Mutating a nanobody against an HTH arsR-type domain-containing protein

The target is an HTH arsR-type domain-containing protein from candidate phyla bacteria.

Target sequence: MKCTQKSDLESISNILTIVSQPNRLQIICLLNKGELCVCKITDALDLKQNLISHHLNLLKNIGLLNTRREGKNIFYSLDKATYKIFQKNIKNIFSL

Starting nanobody, numbered sequentially along the chain: EVQLVESGGGLVQAGGSLRLSCVASGILSSNIVMAWYRQPPGNERDWVATIIGTSKEYADSVKGRFTVSRDNAKNTLYLQMNSLEPEDTATYYCWDKSRQIWGQGTLVTVSS

Structure prediction before any mutation:
């Protein structure tokens, strides 16, 4: 008996592959408190902006991030629904 | 390029049911995050439901009444809406979050 359906295992595996990188984990950790602009994320990680933008794009493409534009600034936040689904699947797989 | 086309909207009396469909022109795989949003007249677009694989999340206002599902063989996302209330009146949009693509919307009007 499998602990979860194949389609859910495939989707969680895709998300895990993208989030396993330390800089991307750090971005997720920062965003748990609320939305941040790209400038704030760049300052917090002390990395070049093009590298931060690359990480943000990967996280957005798997559905974990929302964007909001305010003037020149782009704000990123965790998509609550996707993040909650990810958490539930992790809890199920790791019996947490 | 993927396009999304919603259908199934219409006029329904309070307490009634409707099933919305969203047909994608491209492949819907288990990795694609899909969602339903709605925009009540004169208001902002509100999140309704999200599905990835078979895992689902709902806005509190629709839990127990709405069910999101997908048929990947037909490249179709569904929203079954039961026990409709006048407050559910809105244009309903399908959202492919992974590809950042919206459908054009389908109007649902719930009369009291």

All structures here are computed, and every outcome is a prediction drawn from a modeled interface, not a measurement.

Round 1 tests Asn31Gln in the nanobody's CDR1, and the mutation is predicted to be neutral. Asn31 rests against target Asn14 and hydrogen-bonds to the backbone of target Ser11. The longer glutamine keeps the packing without the bond, which suggests that this bond matters little. The starting sequence remains the working design.

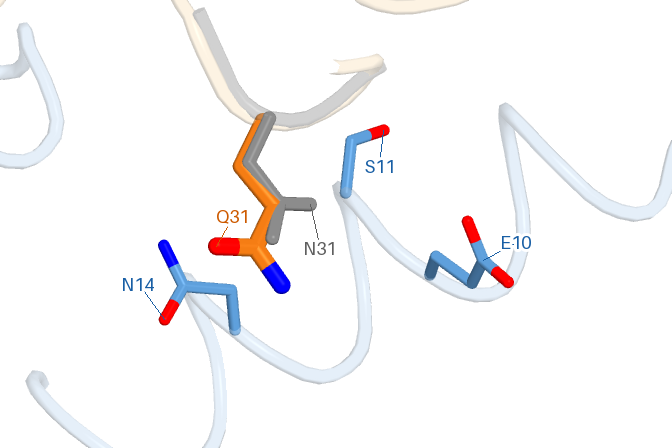
Asn31Gln near Glu10, Ser11 and Asn14, with the old side chain in gray, the new one in orange and target residues in blue. Each close-up shows one of several predicted models, with close polar atoms joined by dashes; only those that persist from model to model count as bonds in the text.

Round 2 pairs Thr50Asn with Gly53Leu in CDR2, a combination predicted to be strongly deleterious. In the working design, Thr50 lies against target Ala81, while Gly53 only grazes target Ser7 and Asp8. The variant has no reliable docked model. Leucine may be too bulky for the space a glycine occupies, but either mutation could be responsible, and both are dropped.

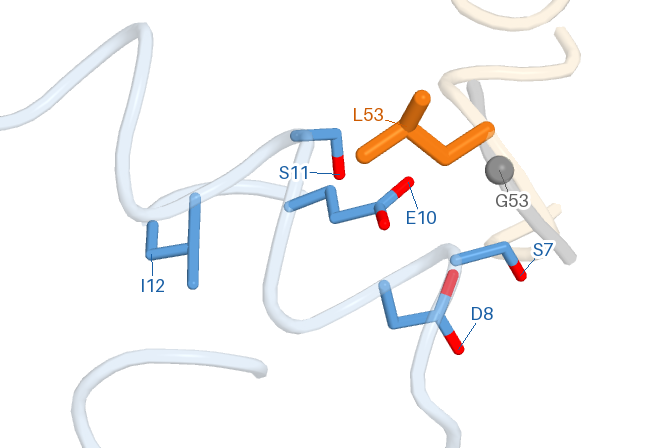
Gly53Leu overlaid on the earlier pose, with target Ser7, Asp8, Glu10, Ser11 and Ile12.

In round 3, Val33Ile, Glu57Tyr and Ser98Leu together are predicted to be severely damaging, and none is kept. Val33 and Ser98 make only glancing contact, whereas Glu57 forms salt bridges with target Lys84 and Lys88. No dependable pose emerges. Removing the negative charge is a plausible cause, though this round cannot separate the mutations.

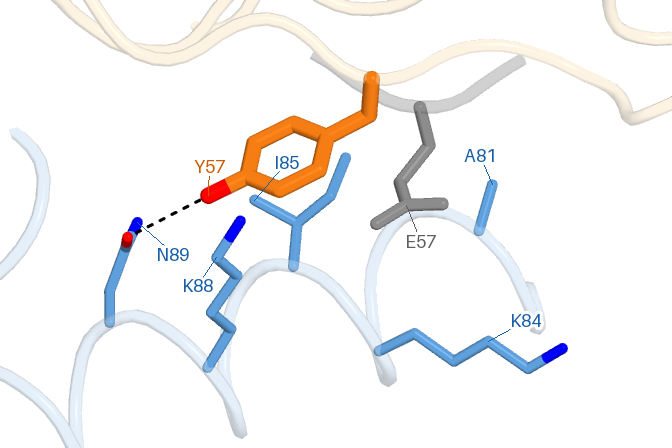
Glu57Tyr beside target Ala81, Lys84, Ile85, Lys88 and Asn89.

Round 4 makes two charge-preserving mutations, Glu57Asp and Lys97Arg, which are jointly predicted to be deleterious. The shorter Asp57 still pairs with target Lys84 but no longer with Lys88. In CDR3, Arg97 retains lysine's salt bridge to target Asp79 but loses its hydrogen bond to the target Leu65 backbone. Side-chain reach and shape may matter as well as charge, and the working design stands.

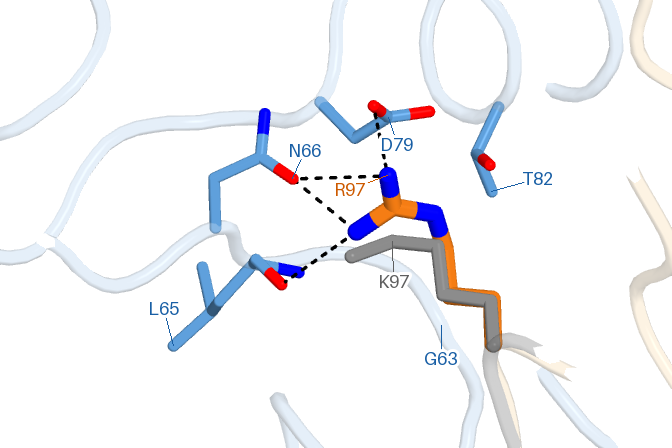
Lys97Arg among target Gly63, Leu65, Asn66, Asp79 and Thr82.

Asn31Leu and Thr54Ile, tested in round 5, are predicted to be highly damaging and are discarded. The modeling cannot place this variant with confidence. Both mutations replace a polar group with hydrocarbon, and Thr54 uses its hydroxyl as well as its backbone to hydrogen-bond with target Asp8. Leaving that carboxylate beside a nonpolar group could contribute.

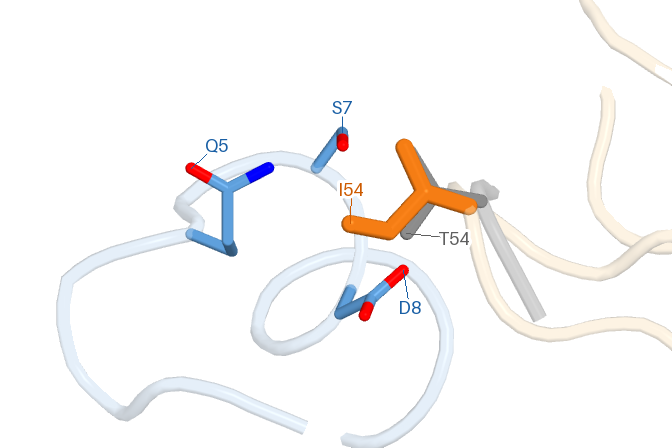
Thr54Ile next to target Gln5, Ser7 and Asp8.

Round 6 tries Thr50Ile alone, and it is predicted to be deleterious. Threonine sits against target Ala81, while isoleucine only skims Asp79, Ala81, Thr82 and Ile85. The larger, more hydrophobic residue gains no firm packing, perhaps because the site fits a small side chain better. Thr50 stays.

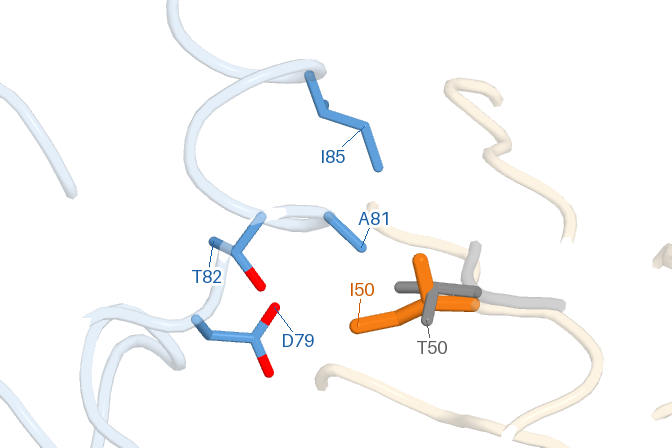
Thr50Ile facing target Asp79, Ala81, Thr82 and Ile85.

In round 7, Lys97Gln is predicted to be beneficial. Glutamine gives up the salt bridge with target Asp79, keeps the hydrogen bonds to target Asn66 and the Leu65 backbone, and adds one to the Gly63 backbone. Nanobody Gln100 also settles against target Lys60. An amide, which both donates and accepts hydrogen bonds, seems to suit this exposed backbone better than a positive charge. Gln97 enters the working design.

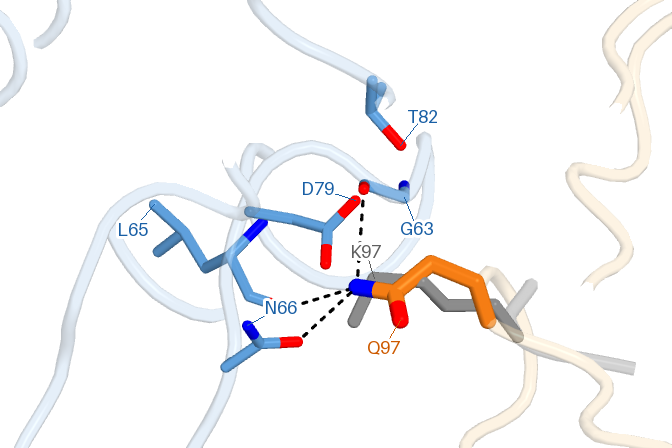
Lys97Gln with target Gly63, Leu65, Asn66, Asp79 and Thr82.

Round 8 introduces Val33Met in CDR1, which is predicted to be strongly deleterious. Valine lies just within reach of target Ile62, Gly63 and Thr82, and with methionine no credible complex is found. The longer side chain may crowd the interface or disturb the nanobody's loops, but there are no new contacts to confirm this. Val33 is retained.

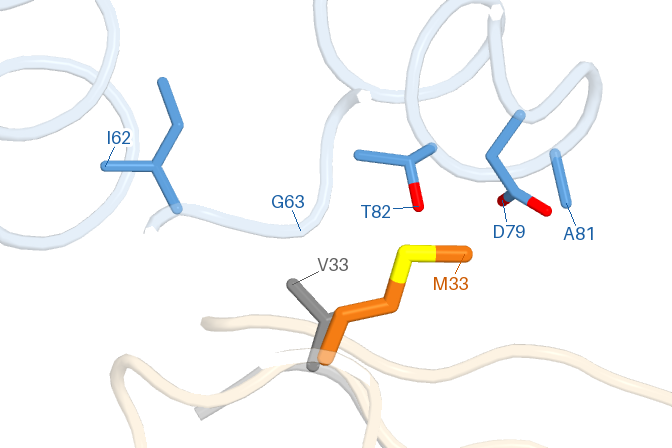
Val33Met overlaid on the earlier pose, near target Ile62, Gly63, Asp79, Ala81 and Thr82.

For round 9, the pair Ser30Asn and Thr54Ser is predicted to be advantageous. Asn30 keeps its packing on target Ser7 and makes a hydrogen bond to target Glu10 that Ser30 lacks in the current model. Ser54 preserves threonine's bonds to target Asp8 and also bonds to Ser7 through both hydroxyl and backbone. Nanobody Asn31 loses its bond to target Ser11. Small polar groups appear to fit the start of this helix, although the credit cannot be divided. Both mutations are carried forward.

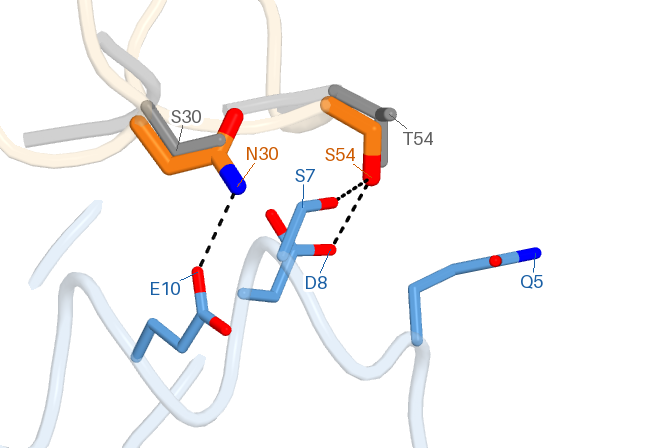
Thr54Ser and Ser30Asn beside target Gln5, Ser7, Asp8 and Glu10.

Round 10 combines Gly53Thr with Ser54Ala, and the result is predicted to be severely damaging. Thr53 gains packing on target Ser7 and a hydrogen bond to Asp8. Ala54, lacking a hydroxyl, keeps only its backbone bond to Asp8, and nanobody Asn30 comes away from Ser7. The new contacts apparently fail to offset the lost hydroxyl, the added bulk at position 53, or both. Neither mutation is adopted.

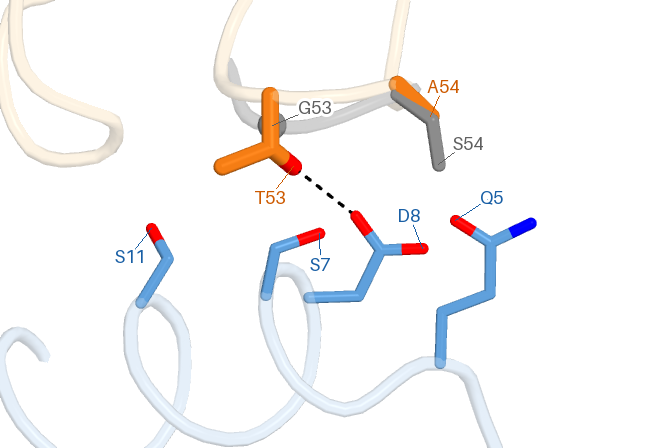
Ser54Ala and Gly53Thr with target Gln5, Ser7, Asp8 and Ser11.

Lys56Phe, the CDR2 mutation of round 11, is predicted to be tolerated, with no clear gain or loss. Lysine only brushes target Ile85, and phenylalanine is similarly loose against Ile85 and Lys88. Nanobody Thr50 gains contact with Ile85, while Ser54 loses its side-chain bond to target Asp8. Position 56 looks peripheral, and the working design keeps lysine.

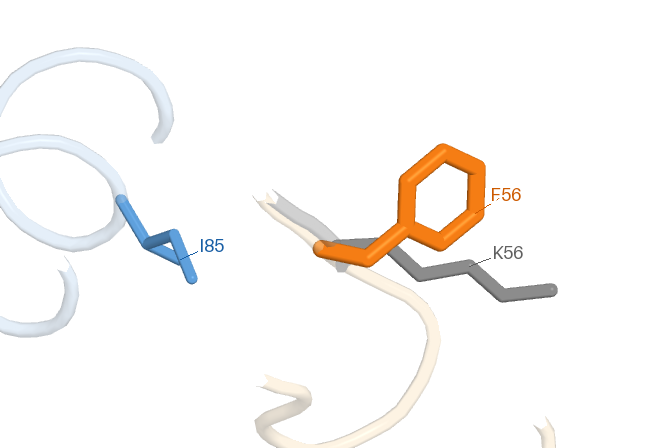
Lys56Phe near target Ile85.

Round 12 brings Ile52Leu, Ser98Asn and Gln100Arg, together predicted to be beneficial. Leu52 holds on to target Ile85 and trades Thr82 for Ser11. Where Ser98 hardly engages the target, Asn98 packs against Ile62 and hydrogen-bonds to the Asn61 backbone. Arg100 keeps glutamine's contacts with target Lys60 and the Leu65 backbone but drops a bond to Thr67, and nanobody Ser54 loses its side-chain bond to target Asp8. The firmer hold at position 98 may explain the gain, though no mutation is isolated. All three join the working design.

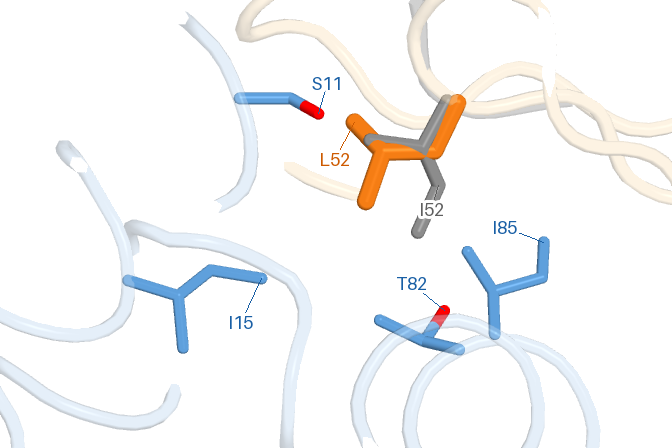
Ile52Leu among target Ser11, Ile15, Thr82 and Ile85.

In round 13, Asn98Tyr is predicted to be deleterious. Tyrosine leans on target Asn61 but loses asparagine's backbone hydrogen bond and its packing on Ile62. The neighboring nanobody Gln97 also loses its bonds to target Leu65 and Asn66, so the ring may be shifting CDR3. Asn98 remains.

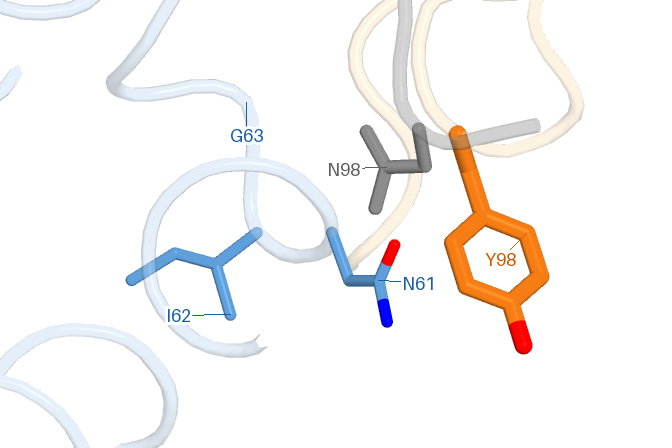
Asn98Tyr beside target Asn61, Ile62 and Gly63.

Round 14 returns to Glu57Tyr, this time alone, and it is predicted to be strongly damaging. Tyrosine rests on target Ala81 and Lys84, but the salt bridges to Lys84 and Lys88 disappear, along with the packing on Ile85. Aromatic contact seems a poor substitute for a carboxylate at this basic patch, and this mutation could by itself account for round 3. Glutamate is kept.

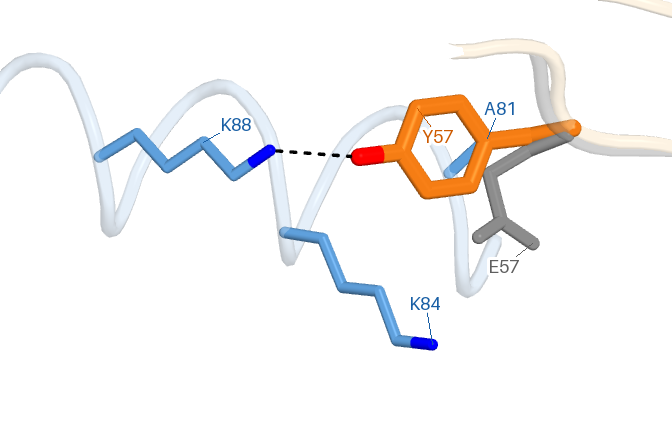
Glu57Tyr with target Ala81, Lys84 and Lys88, the old nanobody overlaid on the new pose.

Ser55Asp, Glu57Leu and Gln97Pro make up round 15 and are predicted to be highly deleterious. No trustworthy pose results, and each mutation offers a possible reason. Ser55 hydrogen-bonds to target Asp8 and Asn89, so aspartate would put like charges together. Leu57 cannot form salt bridges, and Pro97 has no amide side chain for target Gly63, Leu65 and Asn66. The working design is unchanged.

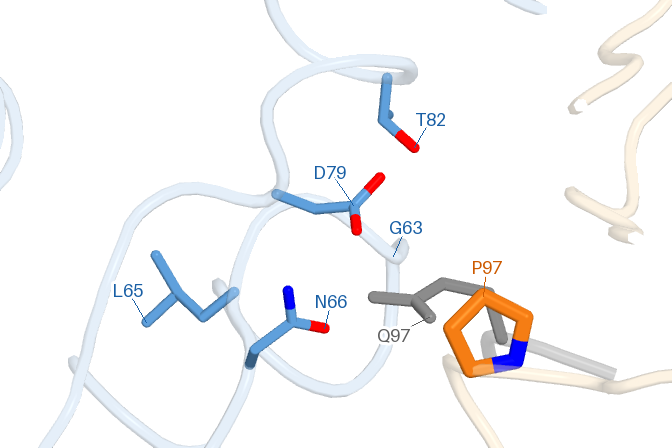
Gln97Pro overlaid on the earlier pose, with target Gly63, Leu65, Asn66, Asp79 and Thr82.

Round 16 tests Asn31Thr, which is predicted to be damaging and is set aside. Asparagine packs against target Asn14, whereas threonine makes no lasting contact. Nanobody Ile32 now meets target Ser11, Asn14 and Ile62, while Asn30 lets go of target Ser7 and Glu10, and Leu52 of Ser11. Since glutamine is tolerated here in round 1, threonine's shorter, branched shape may be what rearranges CDR1.

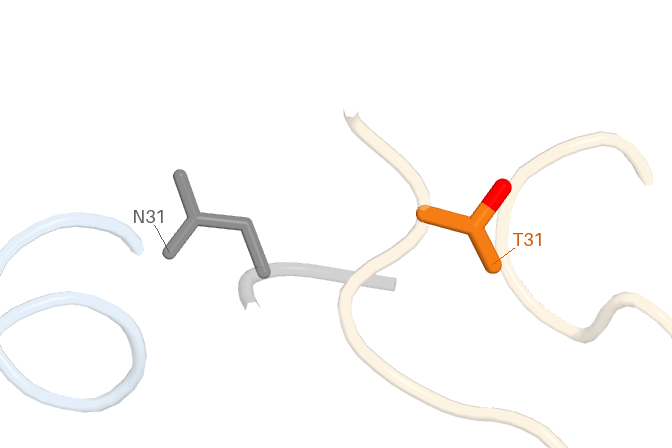
Asn31Thr, with the old nanobody overlaid on the new pose and no target residue close enough to draw.

In round 17, Asn98Pro is predicted to be deleterious. Proline touches target Asn61 but neither bonds to its backbone nor packs against Ile62. Nanobody Gln97 switches its hydrogen bonds from target Leu65 and Asn66 to Asp79 and Thr82. As with tyrosine, changing position 98 seems to unseat its neighbor, and asparagine stays.

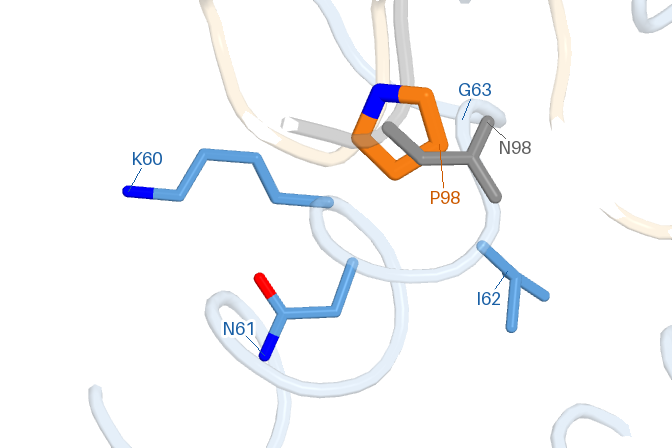
Asn98Pro near target Lys60, Asn61, Ile62 and Gly63.

Round 18 joins Ser54Ile to Asn98Met, a pair predicted to be severely deleterious. Ile54 packs against target Gln5 and keeps its backbone bond to Asp8, but no longer bonds to Ser7. Met98 contacts target Asn61 and Ile62 without the backbone hydrogen bond, and nanobody Asn30 loses its bond to target Glu10. Hydrophobic packing appears not to replace the polar contacts, though the share of each mutation is unknown. Both are dropped.

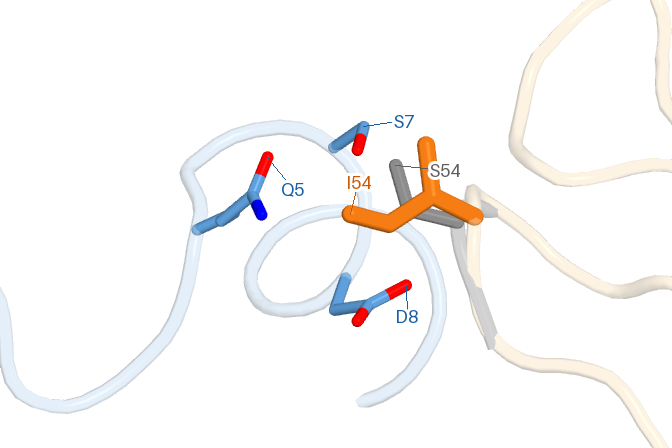
Ser54Ile with target Gln5, Ser7 and Asp8.

In round 19, Leu52Ile, Ser54Asn and Asn98Ser are predicted to be strongly damaging as a set, and are not kept. Ile52 returns from target Ser11 to Thr82, and Ser98 makes only faint contact. Asn54 bonds to target Gln5 in place of Ser7, while nanobody Gln97 again turns toward target Asp79 and Thr82. Ile52 and Ser98 both belong to earlier working designs, which casts suspicion on Asn54 without isolating it.

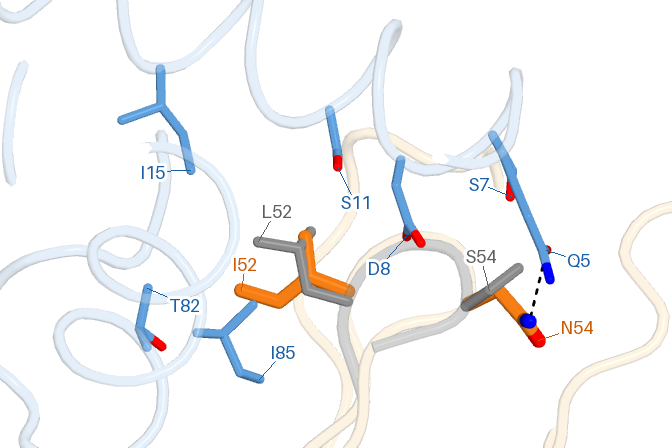
Leu52Ile and Ser54Asn among target Gln5, Ser7, Asp8, Ser11, Ile15, Thr82 and Ile85.

The best design overall is the one from round 12, carrying Ser30Asn, Ile52Leu, Thr54Ser, Lys97Gln, Ser98Asn and Gln100Arg. Its interface is modeled with confidence, and it is predicted to bind far better than the starting nanobody.

Final sequence: EVQLVESGGGLVQAGGSLRLSCVASGILSNNIVMAWYRQPPGNERDWVATILGSSKEYADSVKGRFTVSRDNAKNTLYLQMNSLEPEDTATYYCWDQNRRIWGQGTLVTVSS

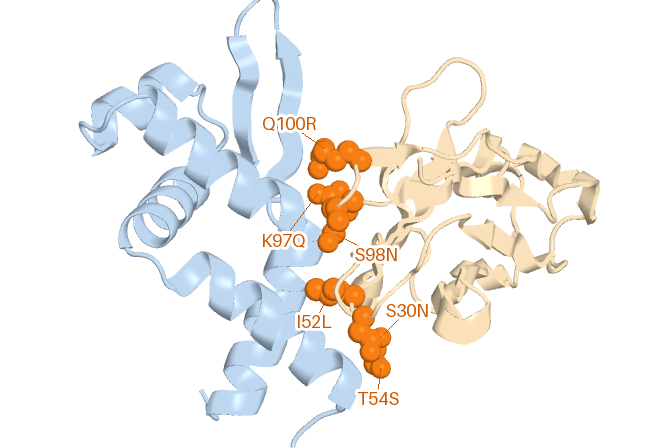
The final complex, with the target in pale blue, the nanobody in pale orange and side chains that differ from the start as orange spheres.

The predictions favor a binder that meets this target mainly with well-sized polar groups. Along the target helix from Ser7 to Asn14, they favor amides at nanobody positions 30 and 31, and small hydroxyl residues at 54 and 55 beside target Ser7 and Asp8. At target Lys84 and Lys88, they favor Glu57, whose carboxylate reaches both lysines. Nearby, nanobody Trp47 and Thr50 cover target Ala81, and Leu52 supplies aliphatic packing on target Ile85. Along target Lys60 to Asn66, the preferred residues hydrogen-bond to the backbone: the amides Gln97 and Asn98, accompanied by Arg100. A salt bridge to target Asp79 appears dispensable.

The predictions argue against tyrosine at nanobody position 57, methionine at 33, isoleucine at 50, threonine at 31, and tyrosine or proline at 98. They also disfavor replacing Gly53 or removing the hydroxyl at 54, though that evidence comes only from combined mutations. None of the mutations that swap an interface hydrogen bond or salt bridge for hydrophobic bulk yields a predicted gain.